Side-chain replacements in a minibinder against (-)-trans-carveol dehydrogenase

The target was (-)-trans-carveol dehydrogenase from Mycobacteriaceae.

Target sequence: MAAKHGVVGLMRSFAVELGQHMIRVNSVHPTHVRTPMLHNEGTFKMFRPDLENPGPDDMAPICQMFHTLPIPWVEAEDISNAVLFLASDESRYITGVTLPVDAGGCLK

Starting binder sequence: GSRSRRRVIIIVFPDDDDPFAVIEIIVVVPPNPFDDEFRRLIRDAVRDAIETIVTGRPIVRRPGDDDVIVIVFPS

Computed backbone of the complex, before any changes:
């Protein structure tokens, strides 16, 4: 049973309801995004409790294990670029889709 | 009439069960022209929305942001 339909279900309902007005509705699903509030000592220690003073280089291999592309996280700019594409005329007939920006994480 | 305006709506939902702070974003796009000046507004809006979810700070509308509406749902 598919229990995780909240945001995707909402997005698809909007896409169906609003399509008659040429309003497109899509969603973007990032992996871990590198921000100052996520890149901090508490987070580093959560991923590397075996180390006394872990830093981002210590956390990175753990994060990378969840991805198909060999990178540990994406930048906010990578998410903005996906949103920009979906907002632009280049996606004018794309509606109702999910767009992961997750380095292939959802495939694993 | 001319419905001229670029009202891109970006709705951000936090996923507070994930230590990676995963978010989900719905992008609602009426039929609008899109240009390079709009690019900066969207880029800044997405960055601010991500920071709002991480920090709990409310989103503050800035001058010139009438064309990009950001809604952040609390977890």
């Amino acid at each position: 049973m598919a229990a995780k339909h909240g945001v995707v279900g909402l997005m698809r309902s909007f896409a169906v309801e609003l399509g008659q007005h040429m309003i497109r509705v899509n969603s973007v699903h990032p992996t871990h995004v590198r921000t100052p509030m996520l890149h901090n000592e508490g987070t580093f220690k959560m991923f590397r409790p075996d180390l006394e003073n872990p830093g981002p280089d210590d956390m990175a291999p753990i994060c990378q294990m969840f991805h198909t592309l060999p990178i540990p996280w994406v930048e906010a700019e990578d998410i903005s670029n996906a949103v920009l594409f979906l907002a632009s005329d280049e996606s004018r007939y794309i509606t109702g889709v999910t767009l992961p920006v997750d380095a292939g994480g959802c495939l694993k | 009439g001319s419905r001229s305006r670029r009202r891109v709506i970006i709705i951000v939902f936090p996923d507070d069960d994930d230590p990676f702070a995963v978010i989900e974003i719905i992008v609602v796009v009426p039929p609008n022209p899109f240009d390079d000046e709009f690019r900066r507004l969207i880029r800044d809006a997405v960055r601010d929305a991500i920071e709002t979810i991480v920090t709990g700070r409310p989103i503050v509308r800035r001058p010139g942001d009438d064309d990009v509406i950001v809604i952040v749902f609390p977890s």

Every structure and binding outcome described here was computed, and none was measured.

Round 1 changed the binder's Glu24 to Ser and Arg43 to Glu. The modelled interaction got weaker, and the starting design remained the baseline. Glu24, on the second strand, had touched target Val7 and His29, while Arg43, on the helix, had hydrogen-bonded to target Ser80 and Asn81. The variant could not be placed reliably, but reversing a charge near the target's acidic Glu77 may have hurt.

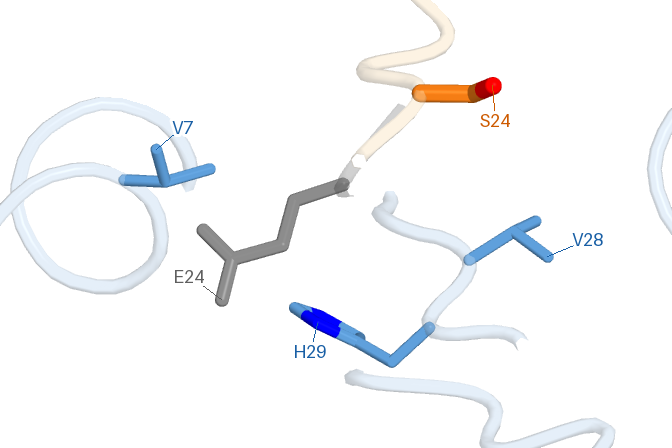
Glu24 to Ser, overlaid on the earlier pose near target Val7, Val28 and His29, with the old side chain gray, the new one orange and target residues blue. The close-ups each come from a single predicted structure, whose polar contacts are dashed; the discussion ignores those that don't recur across predictions.

Round 2 made two replacements in the binder's helix, Arg39 to Trp and Arg43 to His. They were computed to be unfavorable and were dropped. Arg39 had rested against target Leu84. No dependable pose emerged, though neither ring could be expected to reproduce arginine's flexible reach.

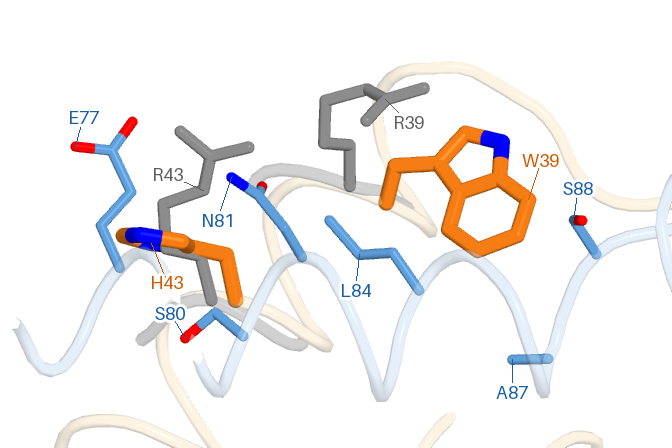
Arg39 to Trp and Arg43 to His near target Glu77, Ser80, Asn81 and Leu84.

In round 3, binder Val28 to Ile and Val46 to Ile left the modelled interaction about the same, so the baseline stood. On the second strand, Ile28 kept target Val25 and also reached Phe14. On the helix, Ile46 met target Ile79, Ser80 and Val83, just as valine had. The extra methyl groups seemed to be tolerated without adding much.

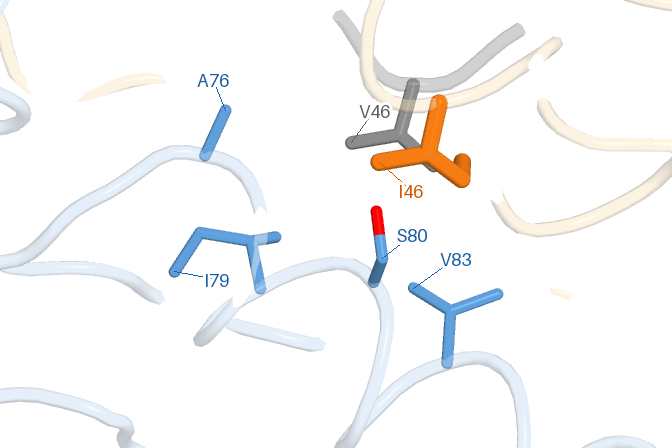
Val46 to Ile beside target Ile79, Ser80 and Val83.

Round 4 combined binder Phe20 to Tyr with Ile26 to Thr. The pair was predicted to destabilize the complex severely and was discarded. Phe20, in a loop, had contacted target His32, Phe47 and Phe66, and the strand residue Ile26 had covered target Val7, Leu10 and Met11. The new pose was uncertain, but both replacements brought hydroxyl groups to largely nonpolar surfaces, a plausible cost.

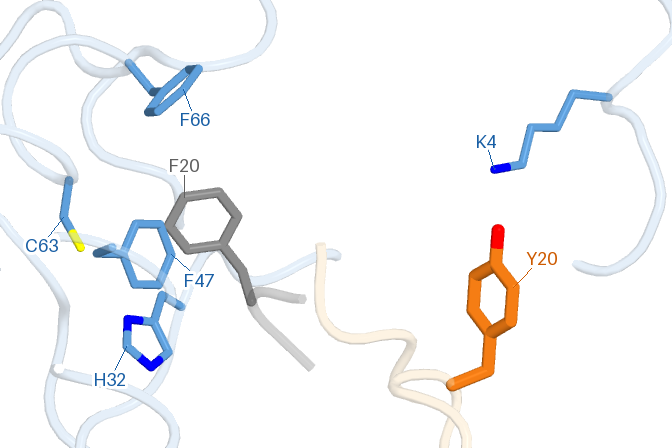
Phe20 to Tyr, overlaid on the earlier pose near target His32, Phe47 and Phe66.

Round 5 paired Phe20 to Tyr with Ile25 to Lys in the binder. The modelled interaction got much weaker, and neither was kept. Ile25 had made a backbone hydrogen bond with target Val28 and leaned on Val83, a poor neighbor for a charge. With no trustworthy pose, and Tyr20 never tested alone, the loss could not be assigned to either replacement.

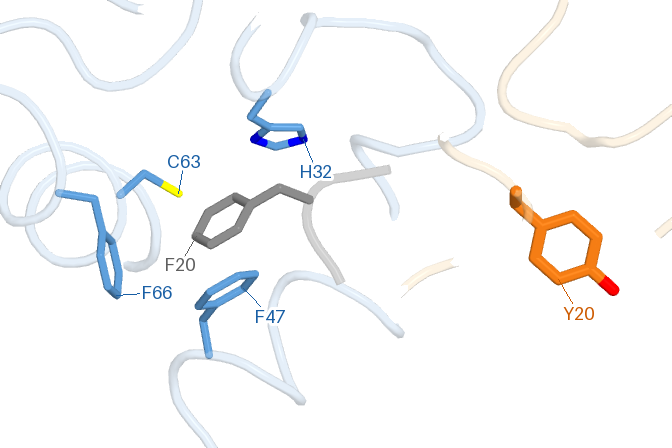
Phe20 to Tyr, overlaid on the earlier pose beside target His32, Phe47, Cys63 and Phe66.

In round 6, binder Ala21 to Leu and Arg39 to Gln were computed to be unfavorable, leaving the baseline unchanged. The loop residue Ala21 had sat against target Leu38, where leucine may have been too large, and glutamine shortened the side chain facing target Leu84. The structure was too uncertain to check either idea.

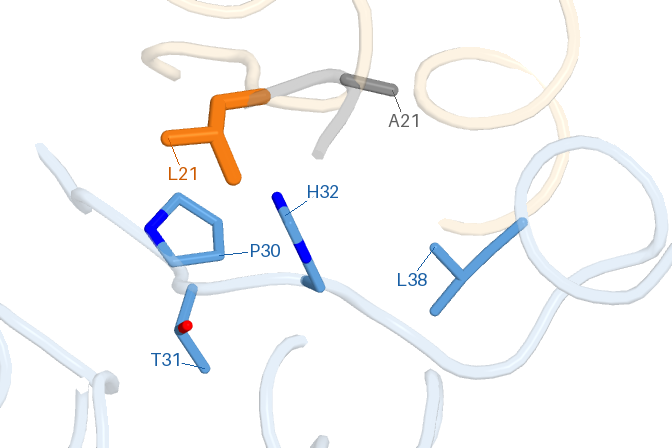
Ala21 to Leu near target Pro30, His32 and Leu38.

Round 7 changed binder Phe20 to Leu and Glu24 to Leu. The modelled interaction got stronger, and this became the baseline. The binder shifted, with Leu20 only grazing target His32 and Leu24 leaving target Val7 and His29 for Met11, Phe14 and Val25. Binder Ile25 lost its backbone bond to target Val28. Removing a charge from a greasy surface may have outweighed that loss, although neither replacement was isolated.

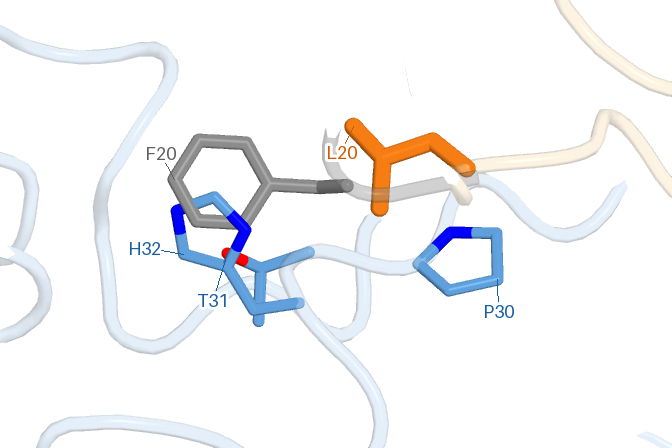
Phe20 to Leu near target Pro30, Thr31 and His32, with the old binder overlaid on the new pose.

Round 8 tried binder Asp17 to Ala and Val46 to Thr, which were predicted to destabilize the complex and were set aside. The loop residue Asp17 had only brushed target Met1, and alanine made no lasting contact. Thr46 kept target Ser80 and Val83 but lost Ile79, suggesting that this patch preferred a fully nonpolar partner.

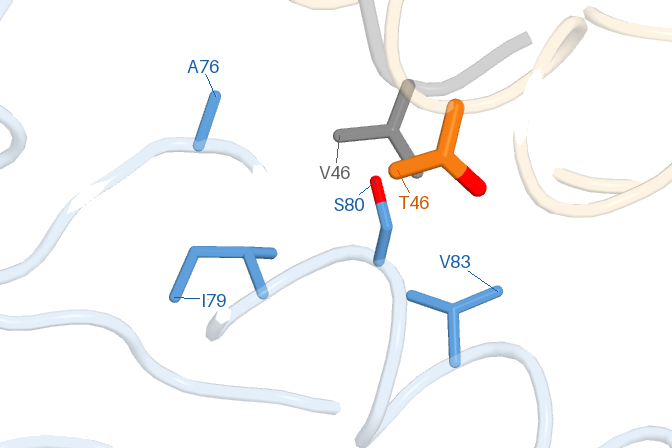
Val46 to Thr beside target Ile79, Ser80 and Val83.

Round 9 brought Asp44 to Arg and Ile53 to Ala into the binder's helix. They were computed to be favorable and joined the baseline. Position 44 had no persistent target contact before or after, Ala53 gave up isoleucine's contact with target Met37, and binder Arg43 picked up target Leu84. These contacts did not readily explain the gain.

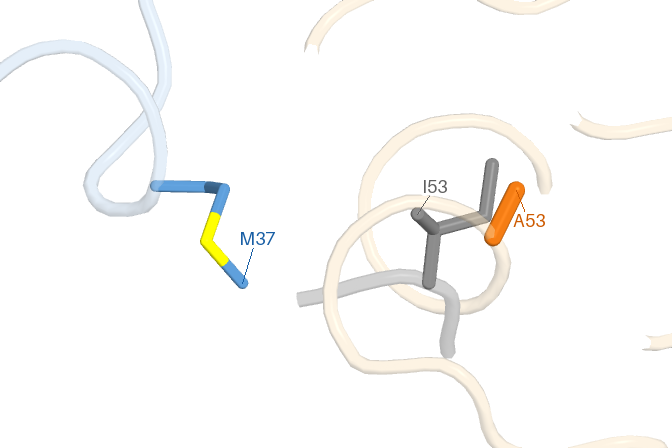
Ile53 to Ala near target Met37.

In round 10, binder Pro30 to Ala was predicted to stabilize the complex and was carried forward. In the loop after the second strand, proline had touched target Met22 and Ile23, which alanine did not. However, binder Asn32 gained hydrogen bonds with target Asp89 and binder Val8 reached target Ala87, while binder Arg43 left target Leu84. Removing the rigid ring probably let the loop settle differently.

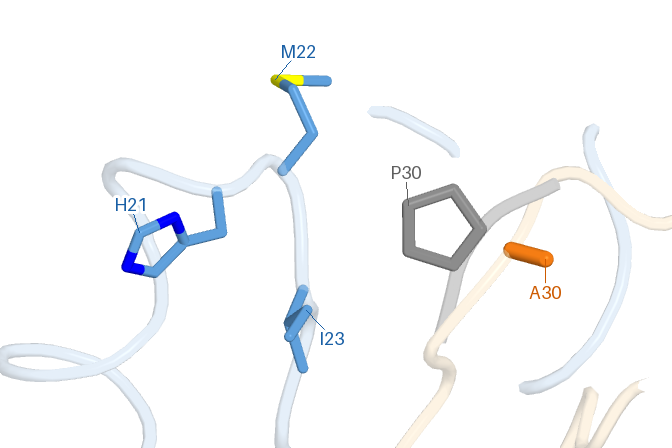
Pro30 to Ala near target His21, Met22 and Ile23.

With binder Leu24 to Phe and Phe34 to Leu in round 11, the modelled interaction got stronger, giving a new baseline. By this stage Leu24 lay against target Pro30 and shared a backbone hydrogen bond with target Val28. Phenylalanine kept both and extended to target Ile79. In the loop, Leu34 retained target Leu84 and added Ser88 and Glu90, while binder Val54 gained target Thr35. A better fit at either replaced site could have contributed.

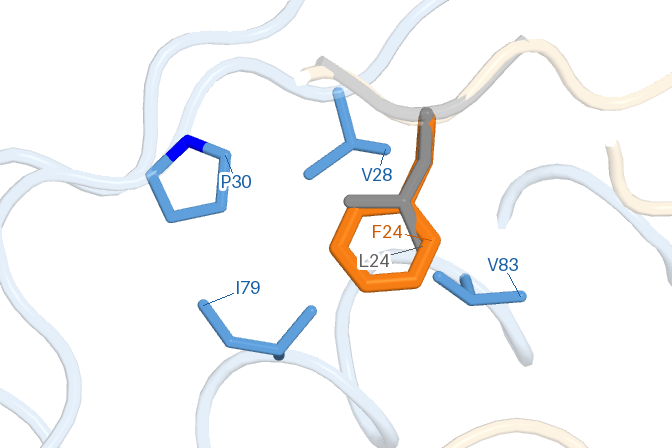
Leu24 to Phe among target Val28, Pro30, Ile79 and Val83.

Round 12 changed Asp48 to Ala and Ala49 to Leu in the binder's helix. This was computed to be strongly unfavorable and was not retained. Neither position held a target contact in either design, though target Thr35 passed from binder Val54 to Ile50. Added bulk might have disturbed the helix's seating, but the contacts left so large a loss unexplained.

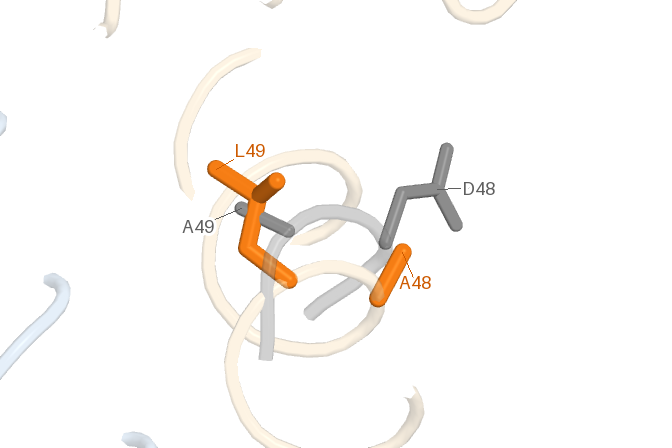
Asp48 to Ala and Ala49 to Leu, with no target residue close enough to draw.

In round 13, binder Val8 to Pro and Phe38 to Val weakened the modelled interaction, and the baseline held. Val8, on the first strand, had touched target Ala87, and Phe38, on the helix, had spanned target Leu84, Ala87 and Ser88. All these contacts vanished, as did the backbone pairing of binder Asn32 with target Asp89. Valine was probably too short, and proline generally suits strands poorly.

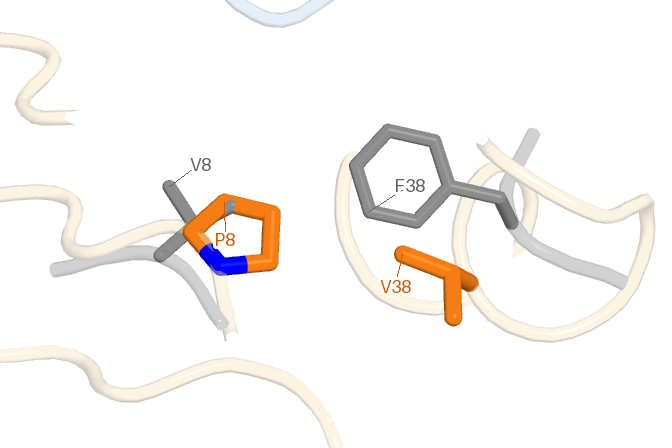
Val8 to Pro and Phe38 to Val, with the old binder overlaid on the new pose and no target residue close enough to draw.

Round 14 tested binder Ile23 to Asp and Thr52 to Ala. The pair was predicted to destabilize the complex and was rejected. On the second strand, Asp23 traded contact with target His29 for a salt bridge to target Lys4, while helix position 52 stayed clear of the target. The pose moved and binder Phe24 lost its backbone bond to target Val28, which the salt bridge apparently could not offset.

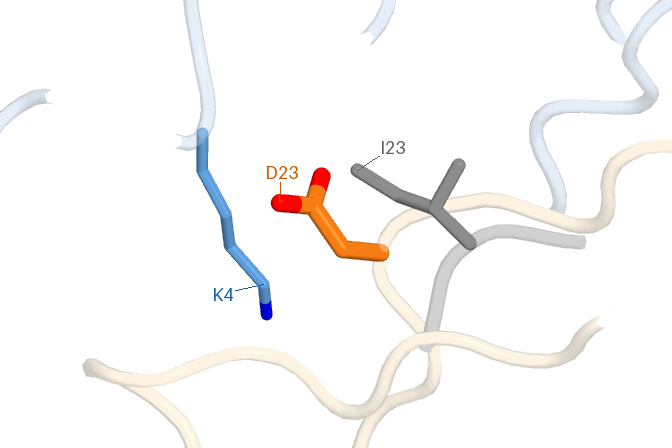
Ile23 to Asp near target Lys4, with the old binder overlaid on the new pose.

Round 15 changed binder Ile11 to Arg, which was computed to be unfavorable and was left out. This first-strand position had no stable target contact with either side chain. Binder Leu20 gained target Thr43 and Met46, while binder Val54 lost target Thr35. The effect seemed indirect, perhaps arising from the binder's own packing.

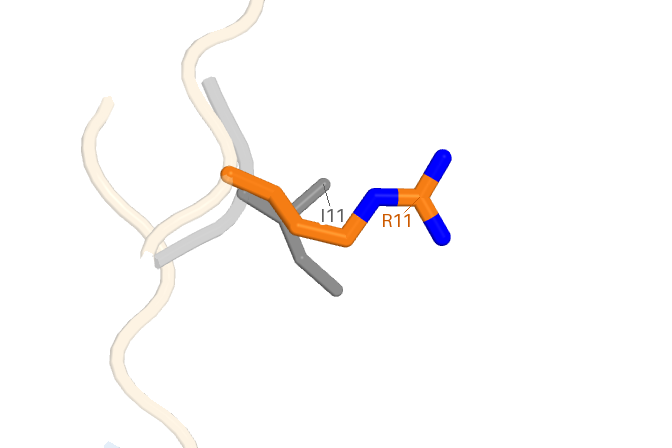
Ile11 to Arg, with no target residue close enough to draw.

After binder Asp18 to Tyr and Val46 to Phe in round 16, the modelled interaction got far weaker, so the baseline stayed. The loop residue Asp18 had hydrogen-bonded to target His32, and Val46 had fitted against target Ile79, Ser80 and Val83. No credible pose was found. The ring at 46 may have overfilled a site that accepted isoleucine, though losing Asp18 could also have mattered.

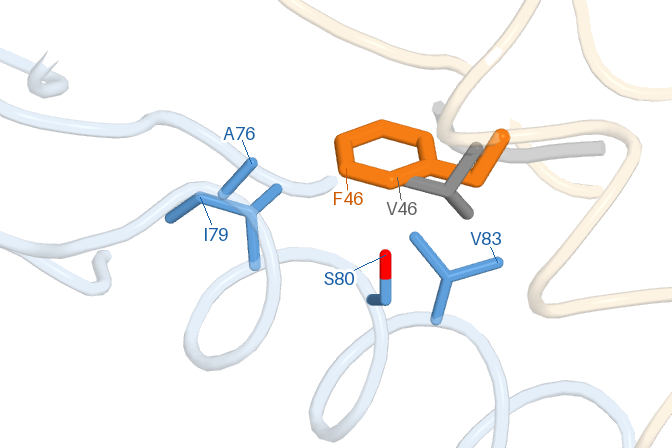
Val46 to Phe near target Ala76, Ile79, Ser80 and Val83.

Round 17 placed Val22 to Thr and Phe24 to Glu on the binder's second strand. They were predicted to destabilize the complex greatly and were abandoned. The binder shifted, and position 22 moved from the edge of target Pro30 to Leu38. Glu24 returned to target Val7 and His29, hydrogen-bonding to the latter, but lost target Pro30, Ile79 and the backbone bond with Val28. The new polar contact seemed a poor exchange for that anchoring.

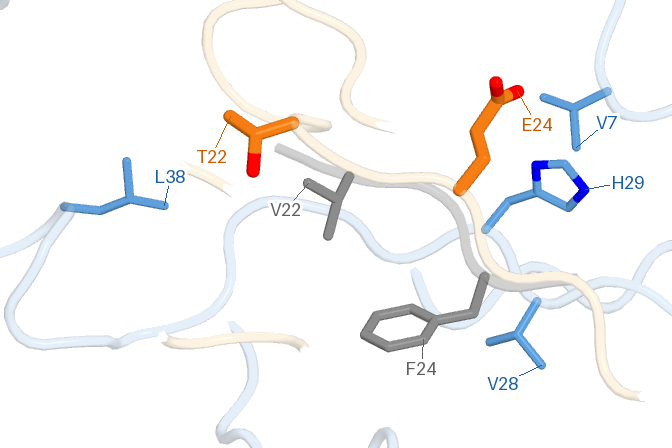
Val22 to Thr and Phe24 to Glu near target Val7, Val28, His29 and Leu38, with the old binder overlaid on the new pose.

In round 18, binder Asn32 to Gly and Thr52 to Glu were computed to be unfavorable and were not adopted. Glycine lost the loop's hydrogen bonds to target Ala87 and Asp89, possibly through added flexibility, while position 52 remained out of contact. Binder Arg6 formed a salt bridge with target Asp89 but also approached the like-charged target Arg24.

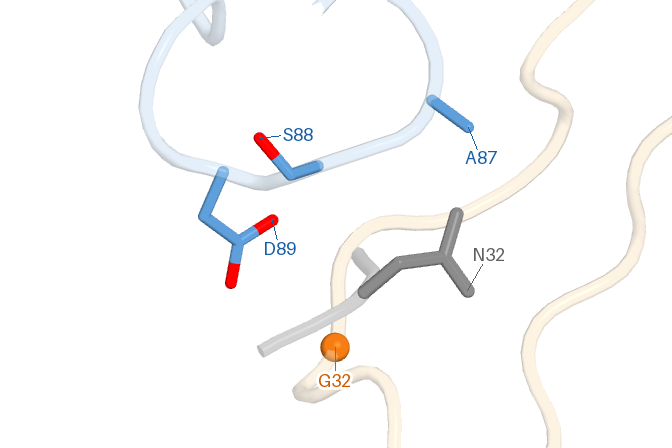
Asn32 to Gly beside target Ala87, Ser88 and Asp89.

The best design was the baseline from round 11, with a much stronger modelled interaction than the start. It carried Phe20 to Leu, Glu24 to Phe, Pro30 to Ala, Phe34 to Leu, Asp44 to Arg and Ile53 to Ala.

Final binder sequence: GSRSRRRVIIIVFPDDDDPLAVIFIIVVVAPNPLDDEFRRLIRRAVRDAIETAVTGRPIVRRPGDDDVIVIVFPS

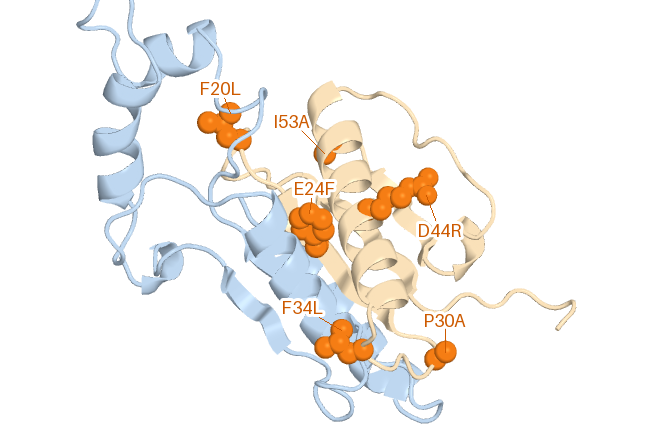
The final complex, with the target pale blue, the binder pale orange and side chains that differ from the start as orange spheres.

Overall, the predictions favored a hydrophobic binder strand, with Phe24, Ile26 and Val28 pairing through their backbones with target Val28, Asn26 and Arg24, respectively. They favored nonpolar cover for the target helix from Ile79 to Ala87: a large ring at binder position 24, Leu34, Phe38, Ile42, and valine or isoleucine at 46. Around this core, the preferred design had Leu20 against target His32, Met37 and Phe47, Asp18 bonding to target His32, Arg43 pairing with target Glu77, and alanine at 30 with Asn32 reaching target Asp89.

The predictions argued against polar or charged replacements along the pairing strand, tyrosine at 20, threonine or phenylalanine at 46, a small residue at 38, glycine at 32, and removing Arg39 or Arg43, although all of these were tested only in pairs. They also cautioned against treating positions without target contacts, such as Ile11, as free to change.